# Nanobody mutations against a MerR type regulator from Bacillaceae

Target sequence, possibly a single domain of the regulator: ATLSLGLLETSNQGLDEEHQENEFEQITDAVNTFIYSIYDVRDDNREERQKDAELVVTKDMMERFFPETEEETTLSMEYRIKDINIYPSVEKESALVVFEGSTVNLNNGQREDNRITVEAFLQNEGEKWIVNDFKQIHAETLGS

Starting nanobody, numbered sequentially like the target: EVQLVESGGGLVQAGGSLRLSCVASGITESLFGMAWYRQPPGNERDWVATILLGFTDYADSVKGRFTVSRDNAKNTLYLQMNSLEPEDTATYYCWDILRHIWGQGTLVTVSS

Predicted starting complex, target first:
Amino acid sequence: ATLSLGLLETSNQGLDEEHQENEFEQITDAVNTFIYSIYDVRDDNREERQKDAELVVTKDMMERFFPETEEETTLSMEYRIKDINIYPSVEKESALVVFEGSTVNLNNGQREDNRITVEAFLQNEGEKWIVNDFKQIHAETLGS
Amino acid sequence: EVQLVESGGGLVQAGGSLRLSCVASGITESLFGMAWYRQPPGNERDWVATILLGFTDYADSVKGRFTVSRDNAKNTLYLQMNSLEPEDTATYYCWDILRHIWGQGTLVTVSS
């Protein structure tokens, strides 16, 4: 009788901790994929970014950032993410993101480093977390 | 629906100046990266200038005469065109780097 009670209590605590860690990781992964799909803009990677975004954002977000287009052109500049830190909050259904990257001039190879701060907002759709909005809070140039 | 609308085109004499605007409507987040292109009558669309997170570059033919800038509070991209030449005559388009969408264009005619 006592052993049965103890096993039950331990099982419940283990499930709660695993669930919370799973949601934390799900938000982090969704936000990481989202930020790369919006900011890591390279020549010829729009289709890849669009496919990645479809996995982690709402339909409204897809229409905002990947509208239908008929004509393409080559880029003169790219943005390359170098480092990203994500601070999720299950309670707030959001994440704070601070990342660094470089704007790269494809014509002459000059570059400018930046640090960008974003807040991403999410919703839970039962089995996964989906990004439904974001705000770019701040962007600053790092030593030129 | 996100749309880009250019304005500020018109007729100007050689040596004159114009300032073009491109207003992004729809969702009001900061503009990430934008470019200006131009299409001379009967010709292909040519790159003019790009701005991405404040970093800018220009086609050789306009360097020193044109300046691209933006006002993030208004979601507006600008092209200041100085020392205009008849060869600058074209329809000018803005283009959103992230979304791959074009505006409808604004005509600039430079007379000699």

All structures and outcomes here are computational predictions, and none has been measured in the laboratory.

## 1. Gly33 to Tyr

Compared with the starting nanobody, the Gly33 to Tyr variant is predicted to be the weaker binder. Gly33, in CDR1, has no stable contact, whereas the tyrosine reaches target Val41. However, binder Phe32 leaves target Tyr79, and framework Tyr37 loses its hydrogen bonds to target Thr73 and the Thr74 backbone. Binder Glu29 also approaches the like-charged target Asp133. In this setting the ring seems to disturb more than it adds, and the starting sequence remains the working design.

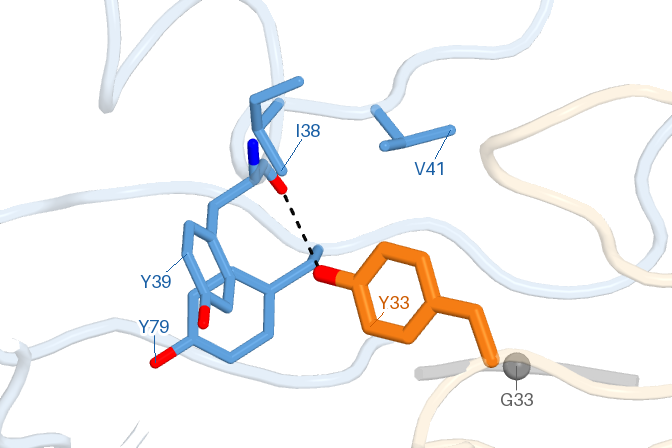
Gly33 to Tyr, with the old residue in gray, the new side chain in orange and target Ile38, Tyr39, Val41 and Tyr79 in blue. Each close-up shows one of several predicted models, with close polar atoms joined by dashes; a bond that most other predictions lack is treated as absent in the text.

## 2. Leu53 to Asn and Phe55 to Gln

With Leu53 to Asn and Phe55 to Gln, both in CDR2, the modelled grip on the target loosens. Leu53 rests against target Tyr79 and Ile116, which the asparagine only grazes. The glutamine keeps the phenylalanine's contacts with target Met77 and Thr103 but gives up Gln110 and Glu112. Polar amides probably cover these strands less well than hydrophobic side chains, although the trial cannot apportion the loss. Neither mutation is kept.

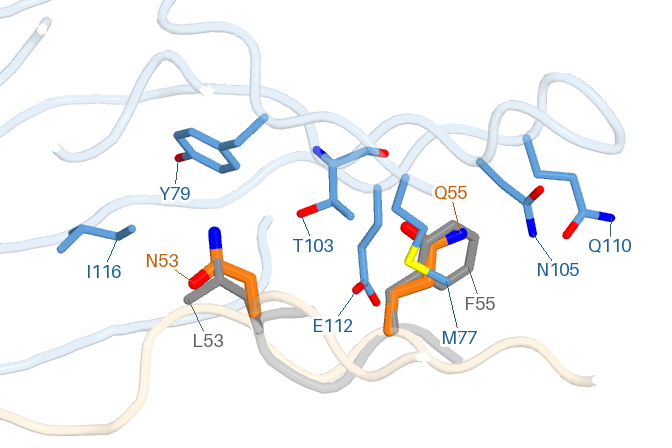
Leu53 to Asn and Phe55 to Gln, with target residues including Met77, Tyr79, Thr103, Gln110, Glu112 and Ile116.

## 3. Ser30 to Asp

In the predictions, Ser30 to Asp appears to boost binding. Neither side chain at this CDR1 position holds a steady contact with the target, so the contacts leave the gain unexplained. Asp30 enters the working design.

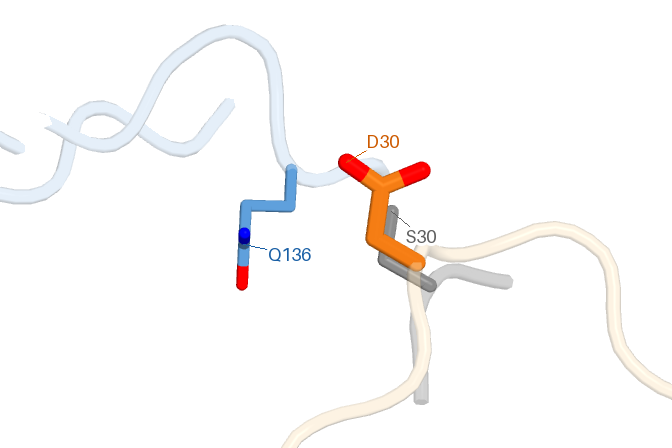
Ser30 to Asp, shown with target Gln136.

## 4. Leu53 to His and Ile97 to Leu

Against the working design, the variant combining Leu53 to His and Ile97 to Leu is expected to be the stronger binder. The histidine keeps target Tyr79 and trades Asn114 and Ile116 for Tyr39, plausibly because a flat ring suits two aromatic neighbours. In CDR3, Ile97 only brushes target Val41 and Leu75, while the differently branched leucine settles against Leu75.

Binder Phe32 also moves from target Tyr79 to Ile38 and Phe134, and binder Leu52 picks up target Glu78. Either mutation could be responsible for the gain, and both are carried forward.

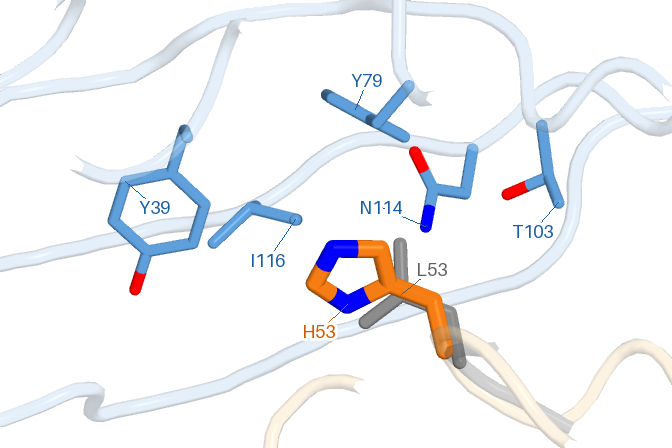
Leu53 to His, with target Tyr39, Tyr79, Thr103, Asn114 and Ile116.

## 5. Thr28 to Val

Thr28 to Val sharply loosens the predicted grip. This CDR1 threonine hydrogen-bonds to target Arg64. Valine has nearly the same shape but carries a methyl in place of the hydroxyl, and it scarcely meets the arginine, which suggests that polarity matters here. Binder Tyr37, Leu52 and Phe55 also lose contact with target Thr73, Glu78 and Gln110, respectively. Thr28 stays.

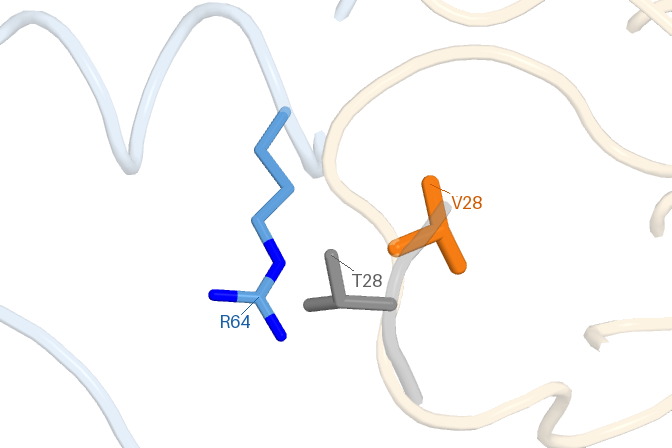
Thr28 to Val, shown with target Arg64.

## 6. Asp57 to Phe

Asp57 to Phe appears to compromise binding in the model. The CDR2 aspartate lies against target Asn105 and hydrogen-bonds to it. Phenylalanine cannot make that bond and turns to target Met77, Thr103 and Glu112, a surface that binder Phe55 already covers. Some new contacts form elsewhere, but binder Thr28 loses its bond to target Arg64. A specific polar partner seems worth more here than a second ring, and Asp57 is retained.

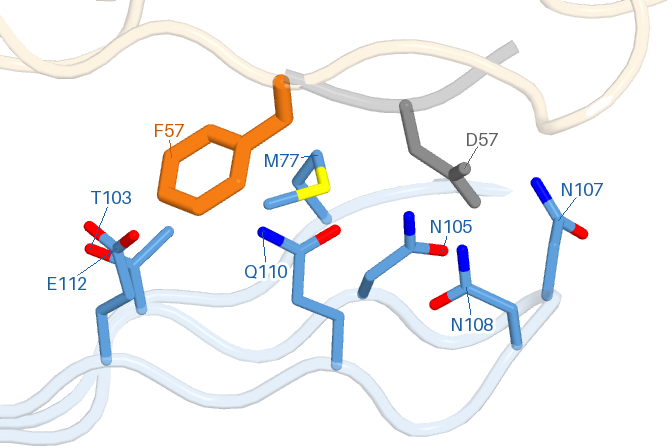
Asp57 to Phe, with target residues including Met77, Thr103, Asn105 and Glu112.

## 7. His100 to Glu

Relative to the working design, the His100 to Glu variant is predicted to be a much weaker binder. His100, in CDR3, touches target Arg46 and Thr69 and hydrogen-bonds to Glu72. The glutamate gains a salt bridge with Arg46 and a backbone hydrogen bond to Thr69, but the Glu72 bond disappears, as does the packing of binder Tyr37 against target Thr73.

The likely difficulty is that this target loop carries Glu71 and Glu72, so a negative charge may be unwelcome even with an arginine to pair with. The mutation is discarded.

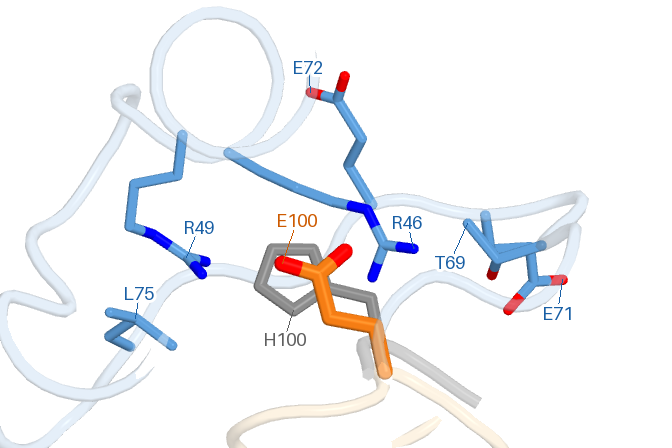
His100 to Glu, with target residues including Arg46, Thr69, Glu71 and Glu72.

## 8. Arg99 to Gly

The computed grip loosens with Arg99 to Gly. This CDR3 arginine lies along target Phe65 and Pro67, donates a hydrogen bond to the Arg64 backbone and bonds to Arg46 through its own backbone. Glycine offers only a backbone bond to target Thr69. The nanobody also sits differently, with binder Trp47 and Thr50 losing their bonds to target Ser76 and Trp47 reaching Asn105 and Asn107. The long side chain probably helps hold the binder in position, and Arg99 is kept.

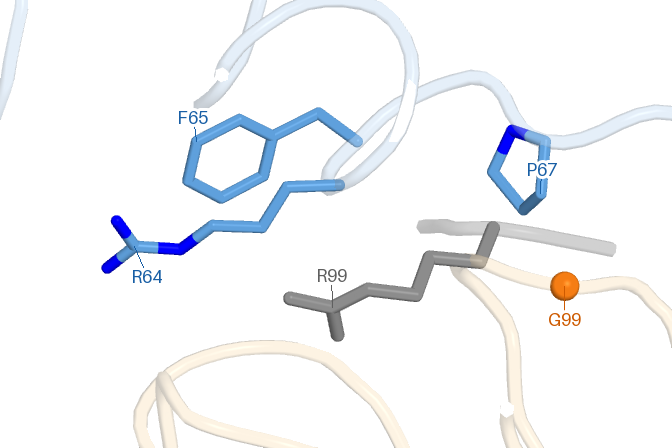
Arg99 to Gly, with target Arg64, Phe65 and Pro67.

## 9. Leu97 to Phe

According to the predictions, Leu97 to Phe appears to weaken binding. The ring keeps the leucine's contact with target Leu75 and adds Val41, while binder His53 gains hydrogen bonds to target Tyr39 and Gln136. Yet binder Phe32 leaves target Ile38, and binder Tyr37 loses its packing against target Thr73 and its bond to the Thr74 backbone. The extra bulk may displace neighbouring residues, although the contacts give a mixed picture. The working design keeps Leu97.

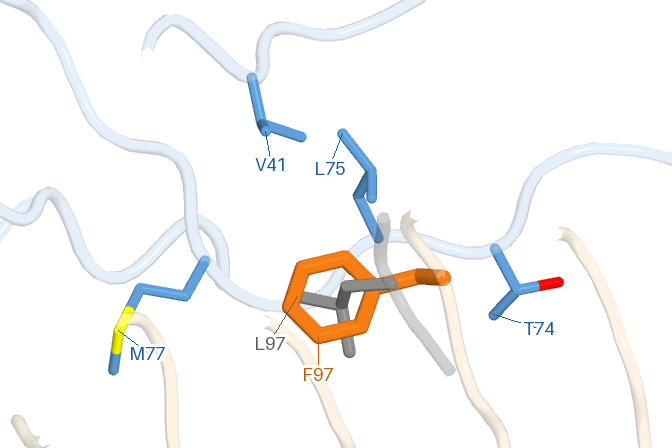
Leu97 to Phe, with target Val41, Thr74, Leu75 and Met77.

## 10. Leu98 to Trp

The Leu98 to Trp variant is expected to bind far more weakly than the working design. The CDR3 leucine nestles against target Ile38 and Phe65. Tryptophan keeps Ile38, hydrogen-bonds to its backbone and reaches Tyr39 and Val41, but it abandons Phe65. Binder Leu52 also loses target Glu78. The indole is probably too large for the leucine's place, and its new contacts do not compensate. Leu98 remains.

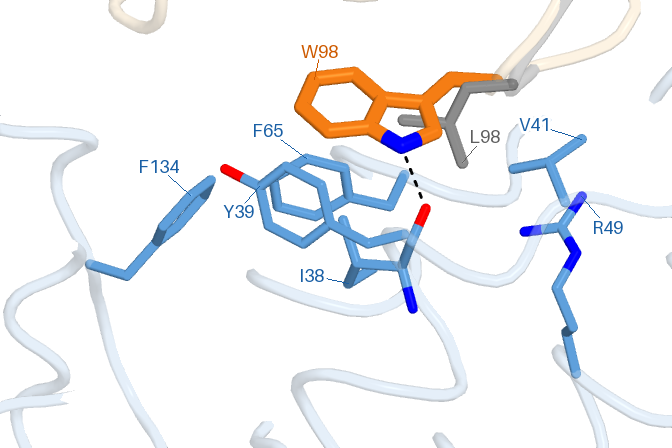
Leu98 to Trp, with target residues including Ile38, Tyr39, Val41 and Phe65.

## 11. Phe55 to Gln

Phe55 to Gln, this time alone, loosens the predicted grip. The glutamine still meets target Met77, Thr103 and Glu112 but loses Gln110, and a new hydrogen bond from binder Asp57 to target Asn107 does not offset the change. This position seems to favor a nonpolar side chain, so the same mutation may have contributed to the loss in trial 2. It is not carried forward.

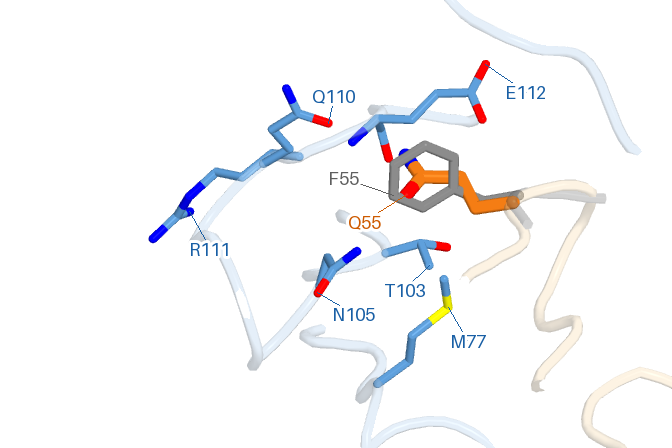
Phe55 to Gln, with target residues including Met77, Thr103, Gln110 and Glu112.

## 12. Gly33 to Tyr and Phe55 to Met

Together, Gly33 to Tyr and Phe55 to Met appear to strengthen binding in the model. Where glycine has no lasting contact, Tyr33 meets target Val41, Leu75 and Met77 and hydrogen-bonds to the Met77 backbone. Met55 keeps the phenylalanine's partners, target Met77, Thr103, Gln110 and Glu112, and adds Asn105 and Arg111. A flexible, nonpolar chain may follow these strands more closely than a rigid ring.

Elsewhere, binder Trp95 gains target Glu71, and binder Leu98 gains target Val41 and a backbone bond to Arg46. Binder Phe32 loses target Phe134, and binder Tyr37 loses contacts with Thr73 and Thr74.

Tyr33 is more fully engaged than in trial 1, so its value may depend on its neighbours. Because the background has changed and Met55 is not tested alone, neither mutation can take sole credit. Both join the working design.

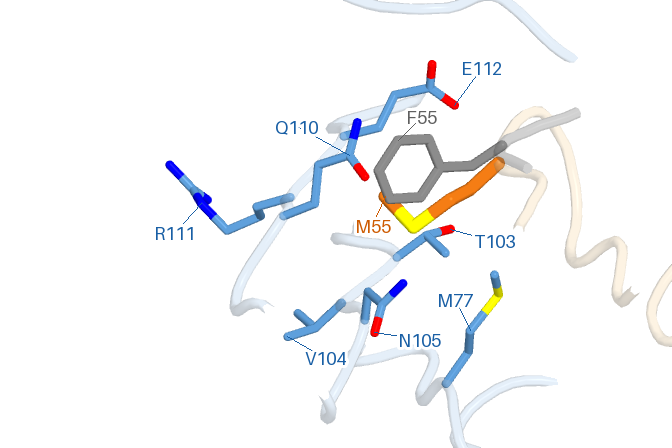
Phe55 to Met, with target residues including Met77, Thr103, Asn105, Gln110, Arg111 and Glu112.

## 13. Gly54 to Gln

Beside the working design, the Gly54 to Gln variant is predicted to be the weaker binder. Gly54 only skims target Glu112, and the glutamine does no more than skim Glu112 and Thr141. The contacts do not account for the loss, although CDR2 may need a backbone conformation that glycine adopts more easily. Gly54 is retained.

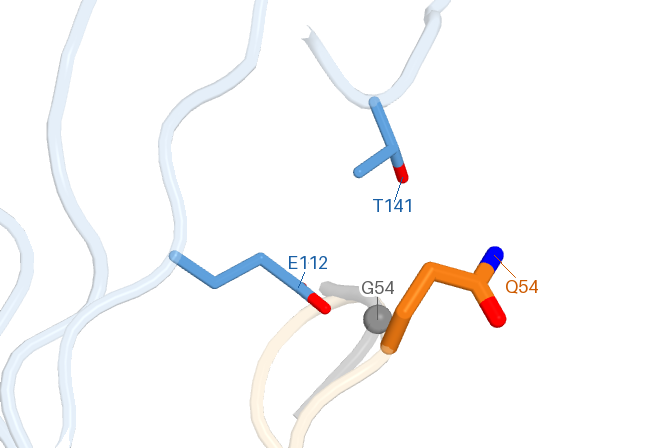
Gly54 to Gln, with target Glu112 and Thr141.

## 14. Leu31 to Ile and His100 to Lys

With Leu31 to Ile and His100 to Lys, the modelled grip neither tightens nor loosens appreciably. Position 31, in CDR1, has no persistent contact with either side chain. The lysine preserves the histidine's contacts with target Arg46, Thr69 and Thr73 and its hydrogen bonds to Thr69 and the Glu71 backbone. It also lies against Glu71 and Glu72, but brings a positive charge close to Arg46, and these effects may cancel. The working design is unchanged.

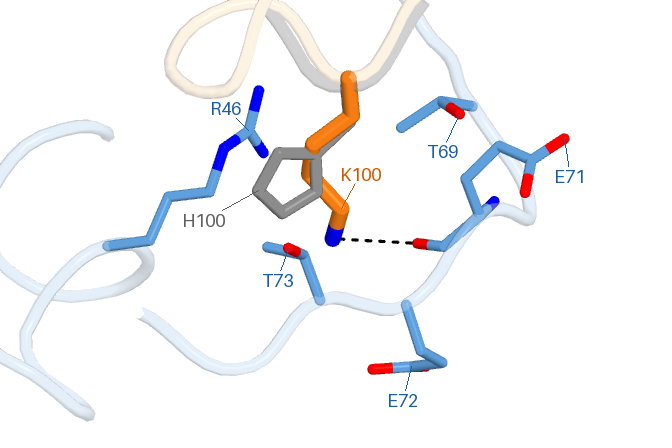
His100 to Lys, with target Arg46, Thr69, Glu71, Glu72 and Thr73.

## 15. Thr28 to Ser and His100 to Lys

Thr28 to Ser with His100 to Lys appears roughly neutral for predicted binding. In the current working design Thr28 only grazes target Arg64, and serine does the same. Unlike valine, it keeps the hydroxyl, which may explain its tolerance, though the earlier hydrogen bond is no longer evident.

Lys100 again preserves the histidine's contacts and lies between target Glu71 and the like-charged Arg46. Binder His53 gains target Ile116, while binder Glu29 loses its salt bridge with target Arg64 and binder Trp95 leaves target Thr73. Neither mutation is adopted.

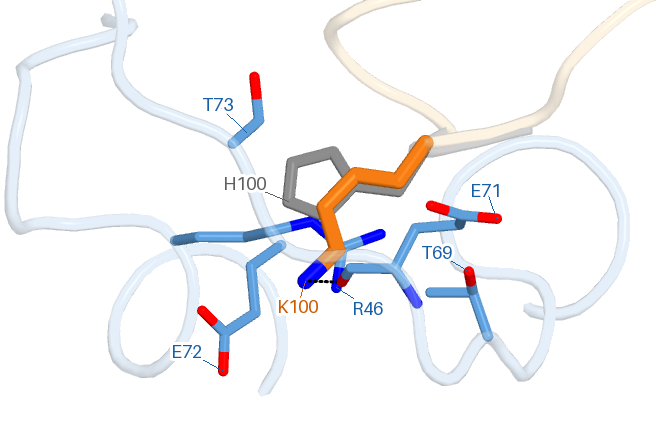
His100 to Lys, shown with target Arg46, Thr69, Glu71, Glu72 and Thr73.

## The final design and what the target favors

The best design is that of trial 12, which carries Ser30 to Asp, Gly33 to Tyr, Leu53 to His, Phe55 to Met and Ile97 to Leu. It is predicted to bind far better than the starting nanobody, and its interface is modelled with confidence.

Final sequence: EVQLVESGGGLVQAGGSLRLSCVASGITEDLFYMAWYRQPPGNERDWVATILHGMTDYADSVKGRFTVSRDNAKNTLYLQMNSLEPEDTATYYCWDLLRHIWGQGTLVTVSS

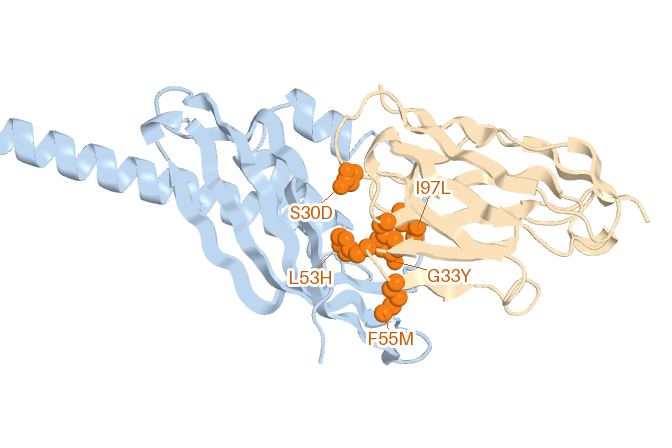
The final complex, with the target in pale blue, the binder in pale orange and the side chains that differ from the start as orange spheres.

The predictions favor hydrophobic and aromatic side chains of fitting size over target Ile38, Tyr39, Val41, Leu75, Met77 and Tyr79. Binder Phe32, Leu52, His53, Leu97 and Leu98 provide this cover, together with Tyr33, which is favored only in the later design alongside Met55. Position 55 prefers a nonpolar chain across target Met77, Thr103 and Gln110 to Glu112.

Around this surface, the predictions favor particular polar partners. Binder Asp57 bonds to target Asn105, Glu29 pairs with target Arg64, and Arg99 lies along target Phe65 and Pro67. Position 28 does best with a small hydroxyl-bearing residue, and position 100 accepts histidine or lysine beside the target's acidic loop. Asp30 and Gly54 are also preferred, for reasons the contacts do not reveal.

The changes to avoid, on these predictions, are above all valine at binder position 28, tryptophan at 98 and glutamate at 100. Phenylalanine at 57 or 97, glutamine at 54 or 55 and glycine at 99 are also disfavored. An added contact, even a salt bridge, tends to help only when it suits the surrounding size and charge.